Designing a minibinder against a YaeQ family protein

An arginine beside a run of aspartates marks a site, made mostly of strands, on this YaeQ family protein from Bdellovibrionota. Every structure and every effect on binding described here comes from computation rather than laboratory measurement.

The target sequence is: MAIGATIFKVNLNLSNLNSHYYDDFNLTIAKHPSENDERMMYRIIAFLFCAHQDLELTKGLSSTEEPDLWQRDITGRIIHWIELGLPDERRIKQACGKSDNVTIFTYHENKTQEWITKISASFKNNDKVKIYHINTLEGPQIESLIKKSMRLSALIEENILYLSDDDDRIGIEFKELL

The starting binder, 72 residues long, is: SNNEKVLAALQRFAGQLISLMNGNAAKIKNPSVSEEDKATAAKKFREAARLLAVILGKIAKQAEKVLAELLQ

In silico complex, binder last:
């Protein structure tokens, strides 16, 4: 029993029409008191967008040493480092030094433009780094899907993820910034 | 084939949209549901129906790709 963490069970059905990736996942996610509901949902959304059989959510604790998600190969090499939020230049350089590919998902409306202005000069010509802004289209807030046991269906086509349970559907747009 | 997998995924998504529409229609018909919740259900029904029209168009196009594959 992890003191201070809430455990969520998530069944995911994914159809990614861009990559032709079709799979089901059963995840156990620890949500710690320092993580809000919205951030936990963005970890799930990032998992779906970047899905791979070796992709893992990390332990869910804030850490200077680990990303929010990573894909590692059999040797332990970090193939894909996935970061949520607005990491500063030092954090992004760390990710680049430790991994083959870095993807950053940001979801802040007002802070993203200031942030991208600060970091773009260092990374605009770096093919290792990709940055996406996540925007919720029409529908309820993403944290409204949260239950202790979630069954979610995801369809990805082009830059849209349609995420649904039995009662609700949310459209999620990924906009490439860099 | 990938074309067949795409068609199947779109068809399943269309089924999900129809199910969402049916669930919201039931809320609108239920006299125990508040007028505020009925208005929300009507909005959800409308949004699902609009997207369903788009998805059915994609299904029709994808079905032609599958047919072309089968006729080769």
């Amino acid at each position: 029993m992890a003191i201070g963490a809430t455990i969520f069970k998530v069944n995911l059905n994914l159809s990614n029409l861009n990559s032709h990736y079709y799979d089901d996942f059963n995840l156990t996610i620890a949500k710690h008191p320092s993580e809000n509901d919205e951030r936990m949902m963005y970890r799930i959304i990032a998992f779906l967008f970047c899905a791979h059989q070796d992709l893992e959510l990390t332990k869910g604790l804030s850490s200077t040493e680990e990303p929010d998600l990573w894909q590692r190969d059999i040797t332990g090499r970090i193939i894909h480092w996935i970061e949520l939020g607005l990491p500063d230049e030092r954090r992004i350089k760390q990710a680049c030094g430790k991994s083959d590919n870095v993807t950053i998902f940001t979801y802040h409306e007002n802070k993203t433009q200031e942030w991208i202005t600060k970091i773009s000069a260092s990374f605009k010509n770096n093919d290792k780094v990709k940055i996406y802004h996540i925007n919720t289209l029409e529908g309820p807030q993403i944290e409204s899907l949260i239950k202790k046991s979630m069954r979610l269906s995801a369809l990805i086509e082009e830059n849209i993820l349609y995420l649904s349970d039995d009662d609700d559907r949310i459209g999620i747009e990924f906009k490439e910034l860099l | 084939s990938n074309n067949e997998k795409v068609l199947a995924a779109l068809q399943r998504f269309a089924g999900q949209l129809i199910s969402l529409m049916n669930g919201n229609a039931a809320k609108i018909k239920n006299p125990s549901v508040s007028e505020e919740d009925k208005a929300t259900a009507a909005k959800k029904f409308r949004e699902a129906a609009r997207l369903l029209a788009v998805i059915l168009g994609k299904i029709a196009k994808q079905a032609e790709k599958v047919l072309a594959e089968l006729l080769q």

Two binder helices meet the site. The first lays F13 against the target's L155, Y162 and R169. On the second, K44 and K58 form salt bridges with the target's D168 and E157, respectively. Each step below alters the current lead, the best design so far, and is compared with it.

What are N2S and K5M together likely to do to binding? Likely diminish it greatly. In the starting design, binder N2 rests on target H20 and binder K5 on target Y22. The variant cannot be placed reliably on the target, so there are no new contacts to read, and neither swap can be singled out.

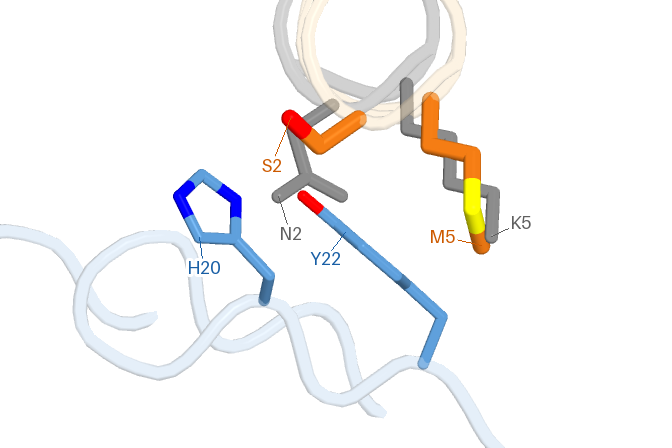
N2S and K5M beside target H20 and Y22, with old side chains gray, new ones orange and target residues blue. Each close-up shows one of several predicted models, with close polar atoms joined by dashes; the discussion ignores those that don't recur across predictions.

Should I55Y be carried forward? Yes, it is predicted to boost binding. The isoleucine, on the second helix, has no lasting contact with the target. Tyrosine reaches target L155 and Y162 and hydrogen-bonds to E157, suggesting that a ring with a polar tip suits this greasy patch bordered by an acid. This variant becomes the current lead.

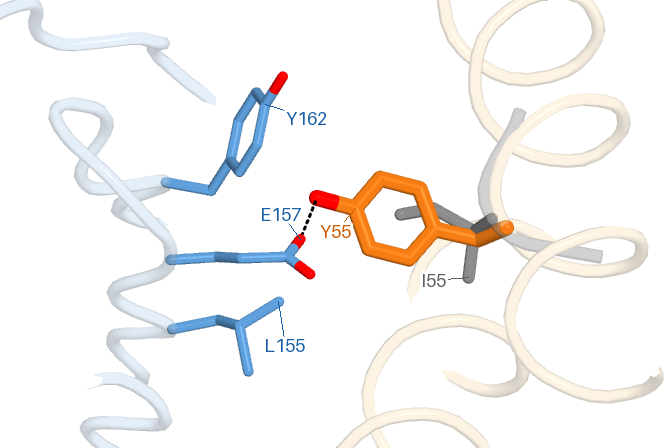
I55Y with target L155, E157 and Y162.

Is L51K likely to hurt the interaction? Yes, the predicted loss is large. Binder L51 lies against target Y162 and R169. Lysine finds a salt bridge with target E138 but brings its positive charge close to R169, and binder L10, Y55 and K58 each lose some packing. Repulsion and lost nonpolar contact probably outweigh the new bridge.

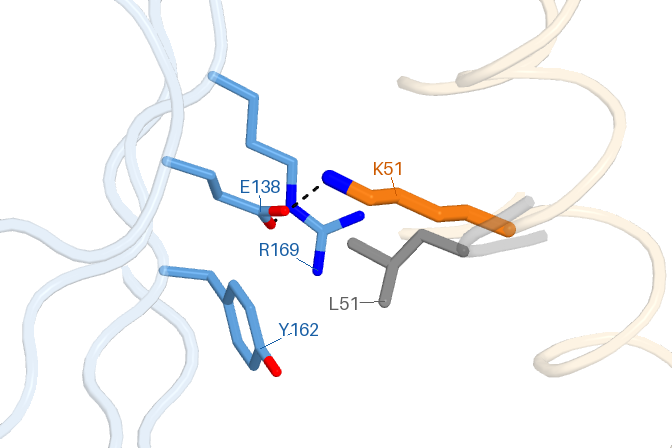
L51K with target E138, Y162 and R169.

What should we expect from K5Q and L20F together? Likely no real change in binding. Glutamine leans on target Y22 as lysine does, while at position 20 the contacts shift from target D167 and D168 to D168 and R169. Binder F13 and L51 lose touch with R169, and binder V6 with target L17. The pair seems merely to redistribute contacts and is not kept.

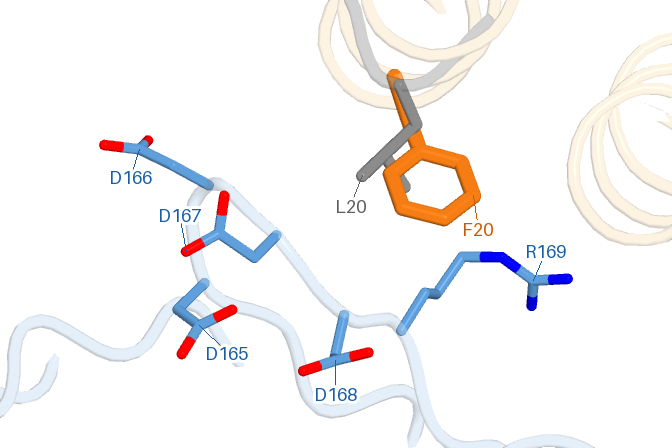
L20F with the target stretch from D165 to R169.

Do R12Q and Q16I belong in the design? Yes, together they improve predicted binding, and both enter the current lead. On the first helix, glutamine 12 preserves the arginine's hydrogen bond to target N13. Isoleucine 16 gives up a hydrogen bond to target S153 and only grazes S153 and S164. These contacts do not explain the gain, and neither swap can claim it alone.

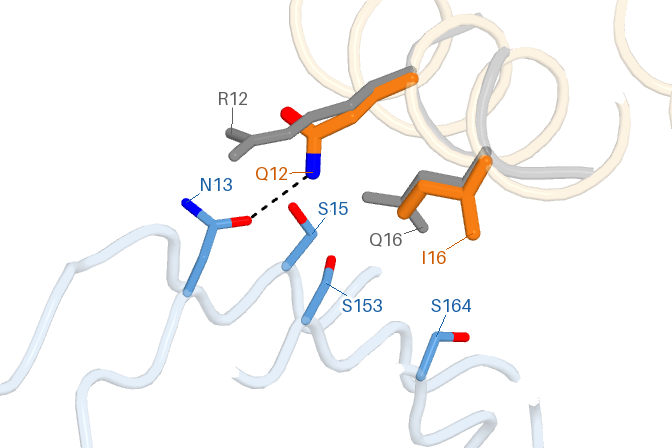
R12Q and Q16I with target N13, S15, S153 and S164.

Would K58F harm the interaction? Yes, severely, according to the prediction. Binder K58 both lies against target E157 and pairs with its charge. With phenylalanine, no dependable bound arrangement emerges, plausibly because an uncharged ring cannot replace that salt bridge.

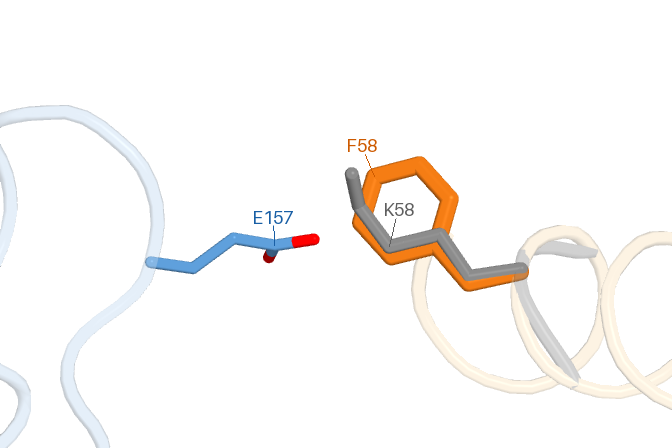
K58F, overlaid on the earlier design's pose, beside target E157.

How is E47L likely to affect binding? It is expected to weaken it sharply. Binder E47 sits near another acid, target E138, so removing its charge might look helpful. Yet the leucine variant has no convincing position on the target, a result that the original contact leaves unexplained.

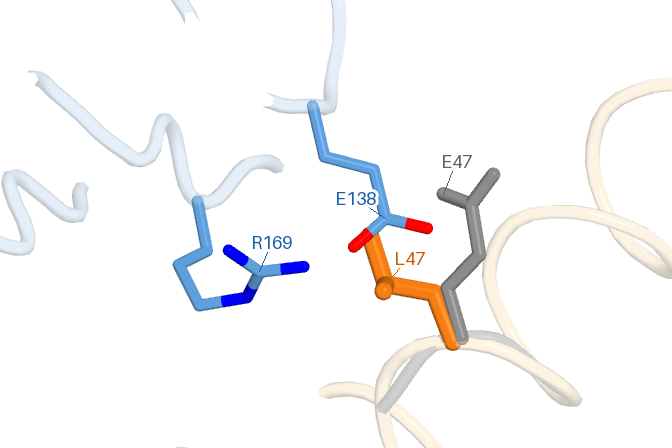
E47L, overlaid on the earlier design's pose, near target E138 and R169.

Should L51W join the current lead? No, it badly undermines modelled binding. Tryptophan touches target Y162 and R169 just as leucine does, but its neighbours change. Binder F13 leaves target R169 for S153 and A154, while target E157 loses its hydrogen bond from binder Y55 and its packing with binder K58. The larger ring probably crowds the interface.

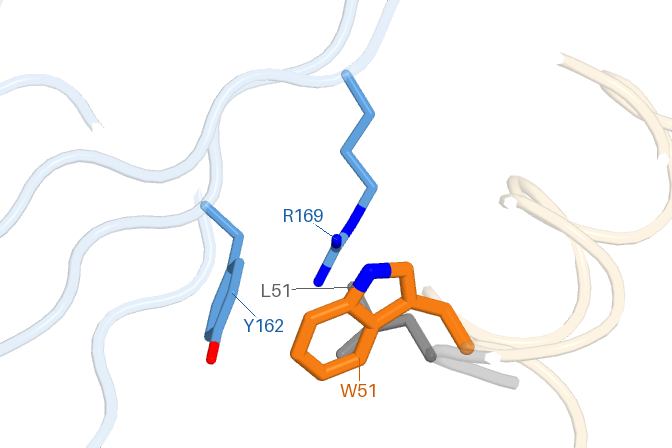
L51W with target Y162 and R169.

Is F13H likely to cost any affinity? Yes, binding is predicted to weaken. Histidine keeps target L155, adds S153 and A154 and hydrogen-bonds to R169, but lacks phenylalanine's contact with Y162. Binder L51 comes away from target Y162 and R169, and binder Y55 moves its hydrogen bond from target E157 to R169. The new polar contacts appear to be a poor trade for the packing.

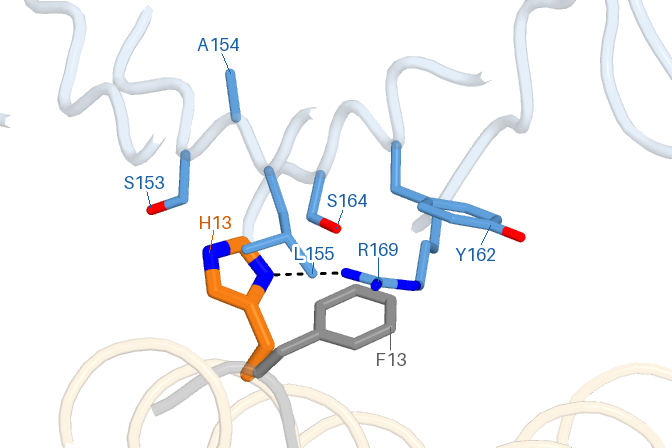
F13H with target S153, A154, L155, Y162, S164 and R169.

What is E47F likely to do? Likely diminish binding. The ring settles against target E138, ending the close approach of two acids, but binder K58 loses its packing on target E157. Since leucine also fares poorly here, the position may prefer a charged or polar side chain.

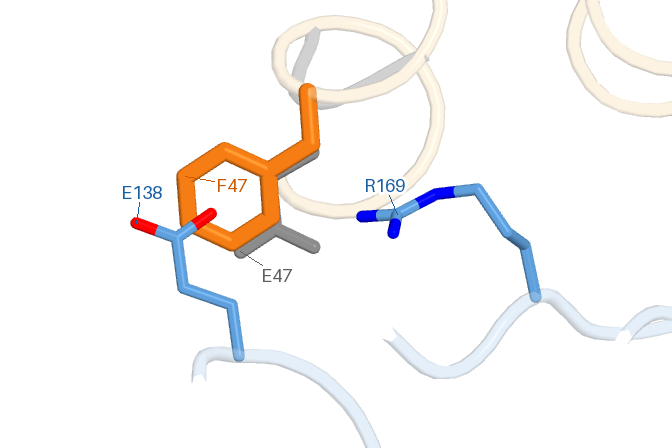
E47F with target E138 and R169.

Is E47D worth adopting? It is optional, since predicted binding is about the same, and the current lead keeps its glutamate. The shorter aspartate no longer sits close to target E138 and just brushes R169. That either acid serves suggests that negative charge is useful here, perhaps because the arginine is nearby.

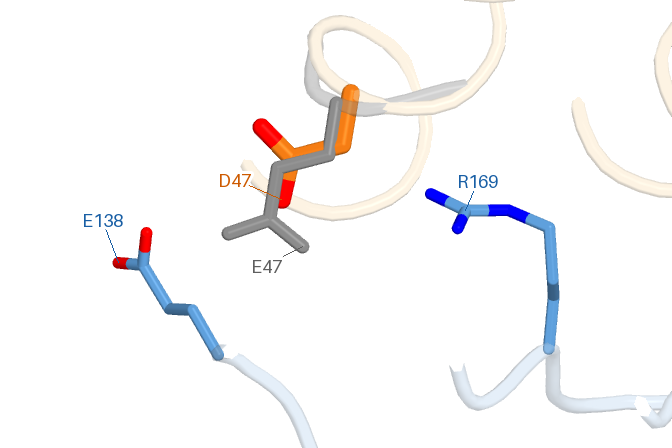
E47D with target E138 and R169.

Does G15N stand to hurt the interaction? No, it is expected to stay about the same. Neither glycine nor asparagine at this first-helix position makes a consistent contact with the target, which probably explains the indifference. Glycine stays.

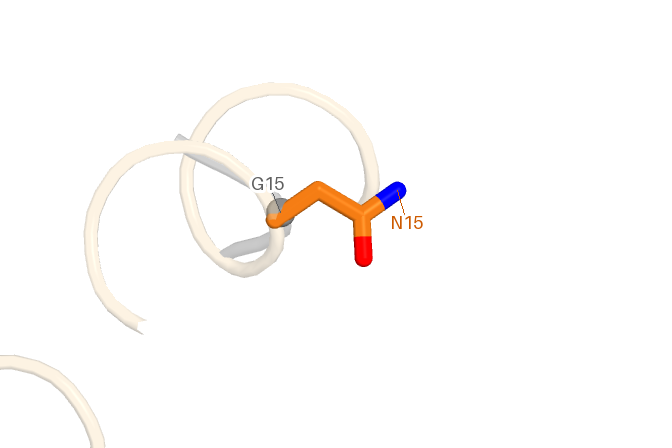
G15N, with no target residue near enough to draw.

What effect should K44F have? A large drop in predicted binding. Binder K44 forms a salt bridge with D168 in the target's aspartate-rich loop, and the phenylalanine variant yields no trustworthy complex. A nonpolar ring presumably has little to offer so acidic a surface.

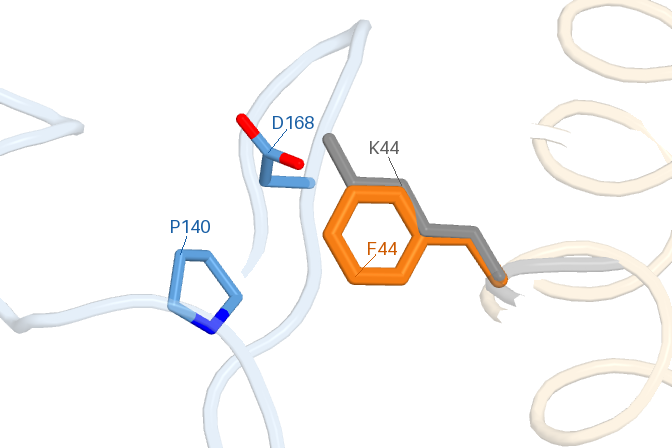
K44F, overlaid on the earlier design's pose, near target P140 and D168.

Should N2L go into the design? It could, as computed binding hardly changes, but it is not carried forward. Leucine rests on target H20 much as asparagine does, so this contact at the start of the first helix seems to accept either a polar or a nonpolar side chain.

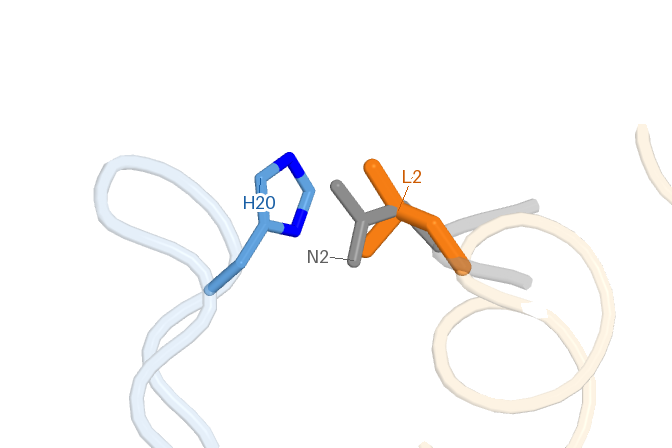
N2L beside target H20.

Is A48D likely to damage the interaction? No, it is predicted to help, and it joins the current lead. Alanine makes no stable contact from this second-helix position, whereas aspartate forms a salt bridge with target R169. Binder Q12 also gains a hydrogen bond to target S153, while binder K58 loses its packing on target E157 but keeps the salt bridge. Giving the arginine an opposite charge is the likeliest source of the gain.

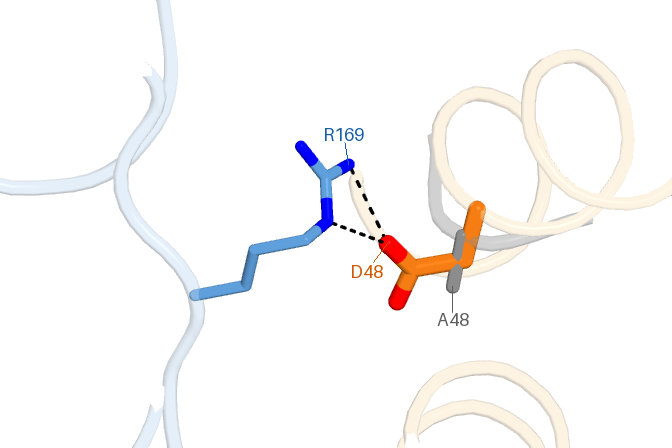
A48D beside target R169.

The best design overall carries R12Q, Q16I, A48D and I55Y. It is predicted to bind far better than the starting binder, and its interface is modelled with confidence.

Its sequence is: SNNEKVLAALQQFAGILISLMNGNAAKIKNPSVSEEDKATAAKKFREDARLLAVYLGKIAKQAEKVLAELLQ

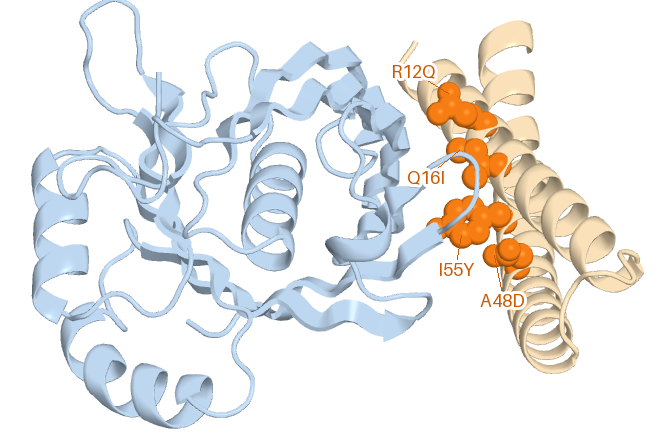
The whole final complex, with the target pale blue, the binder pale orange and side chains that differ from the start as orange spheres.

The predictions favor a closely fitted, largely nonpolar centre over target L155, Y162 and R169. On the binder, that means phenylalanine at 13, leucine at 51 and tyrosine at 55, whose hydroxyl can also reach target E157. Around this centre they favor complementary charges: lysine at 44 for target D168, aspartate at 48 for target R169 and lysine at 58 for target E157. Binder position 47 does best with either acid, and glutamine at 12 and isoleucine at 16 are favored as a pair.

The predictions argue against replacing either bridging lysine with an aromatic ring, putting positive charge or extra bulk at binder position 51, using histidine at 13, or making 47 hydrophobic. The first helix tolerates some swaps at 2, 5, 15 and 20 without benefiting, though the combination of N2S and K5M is one to avoid.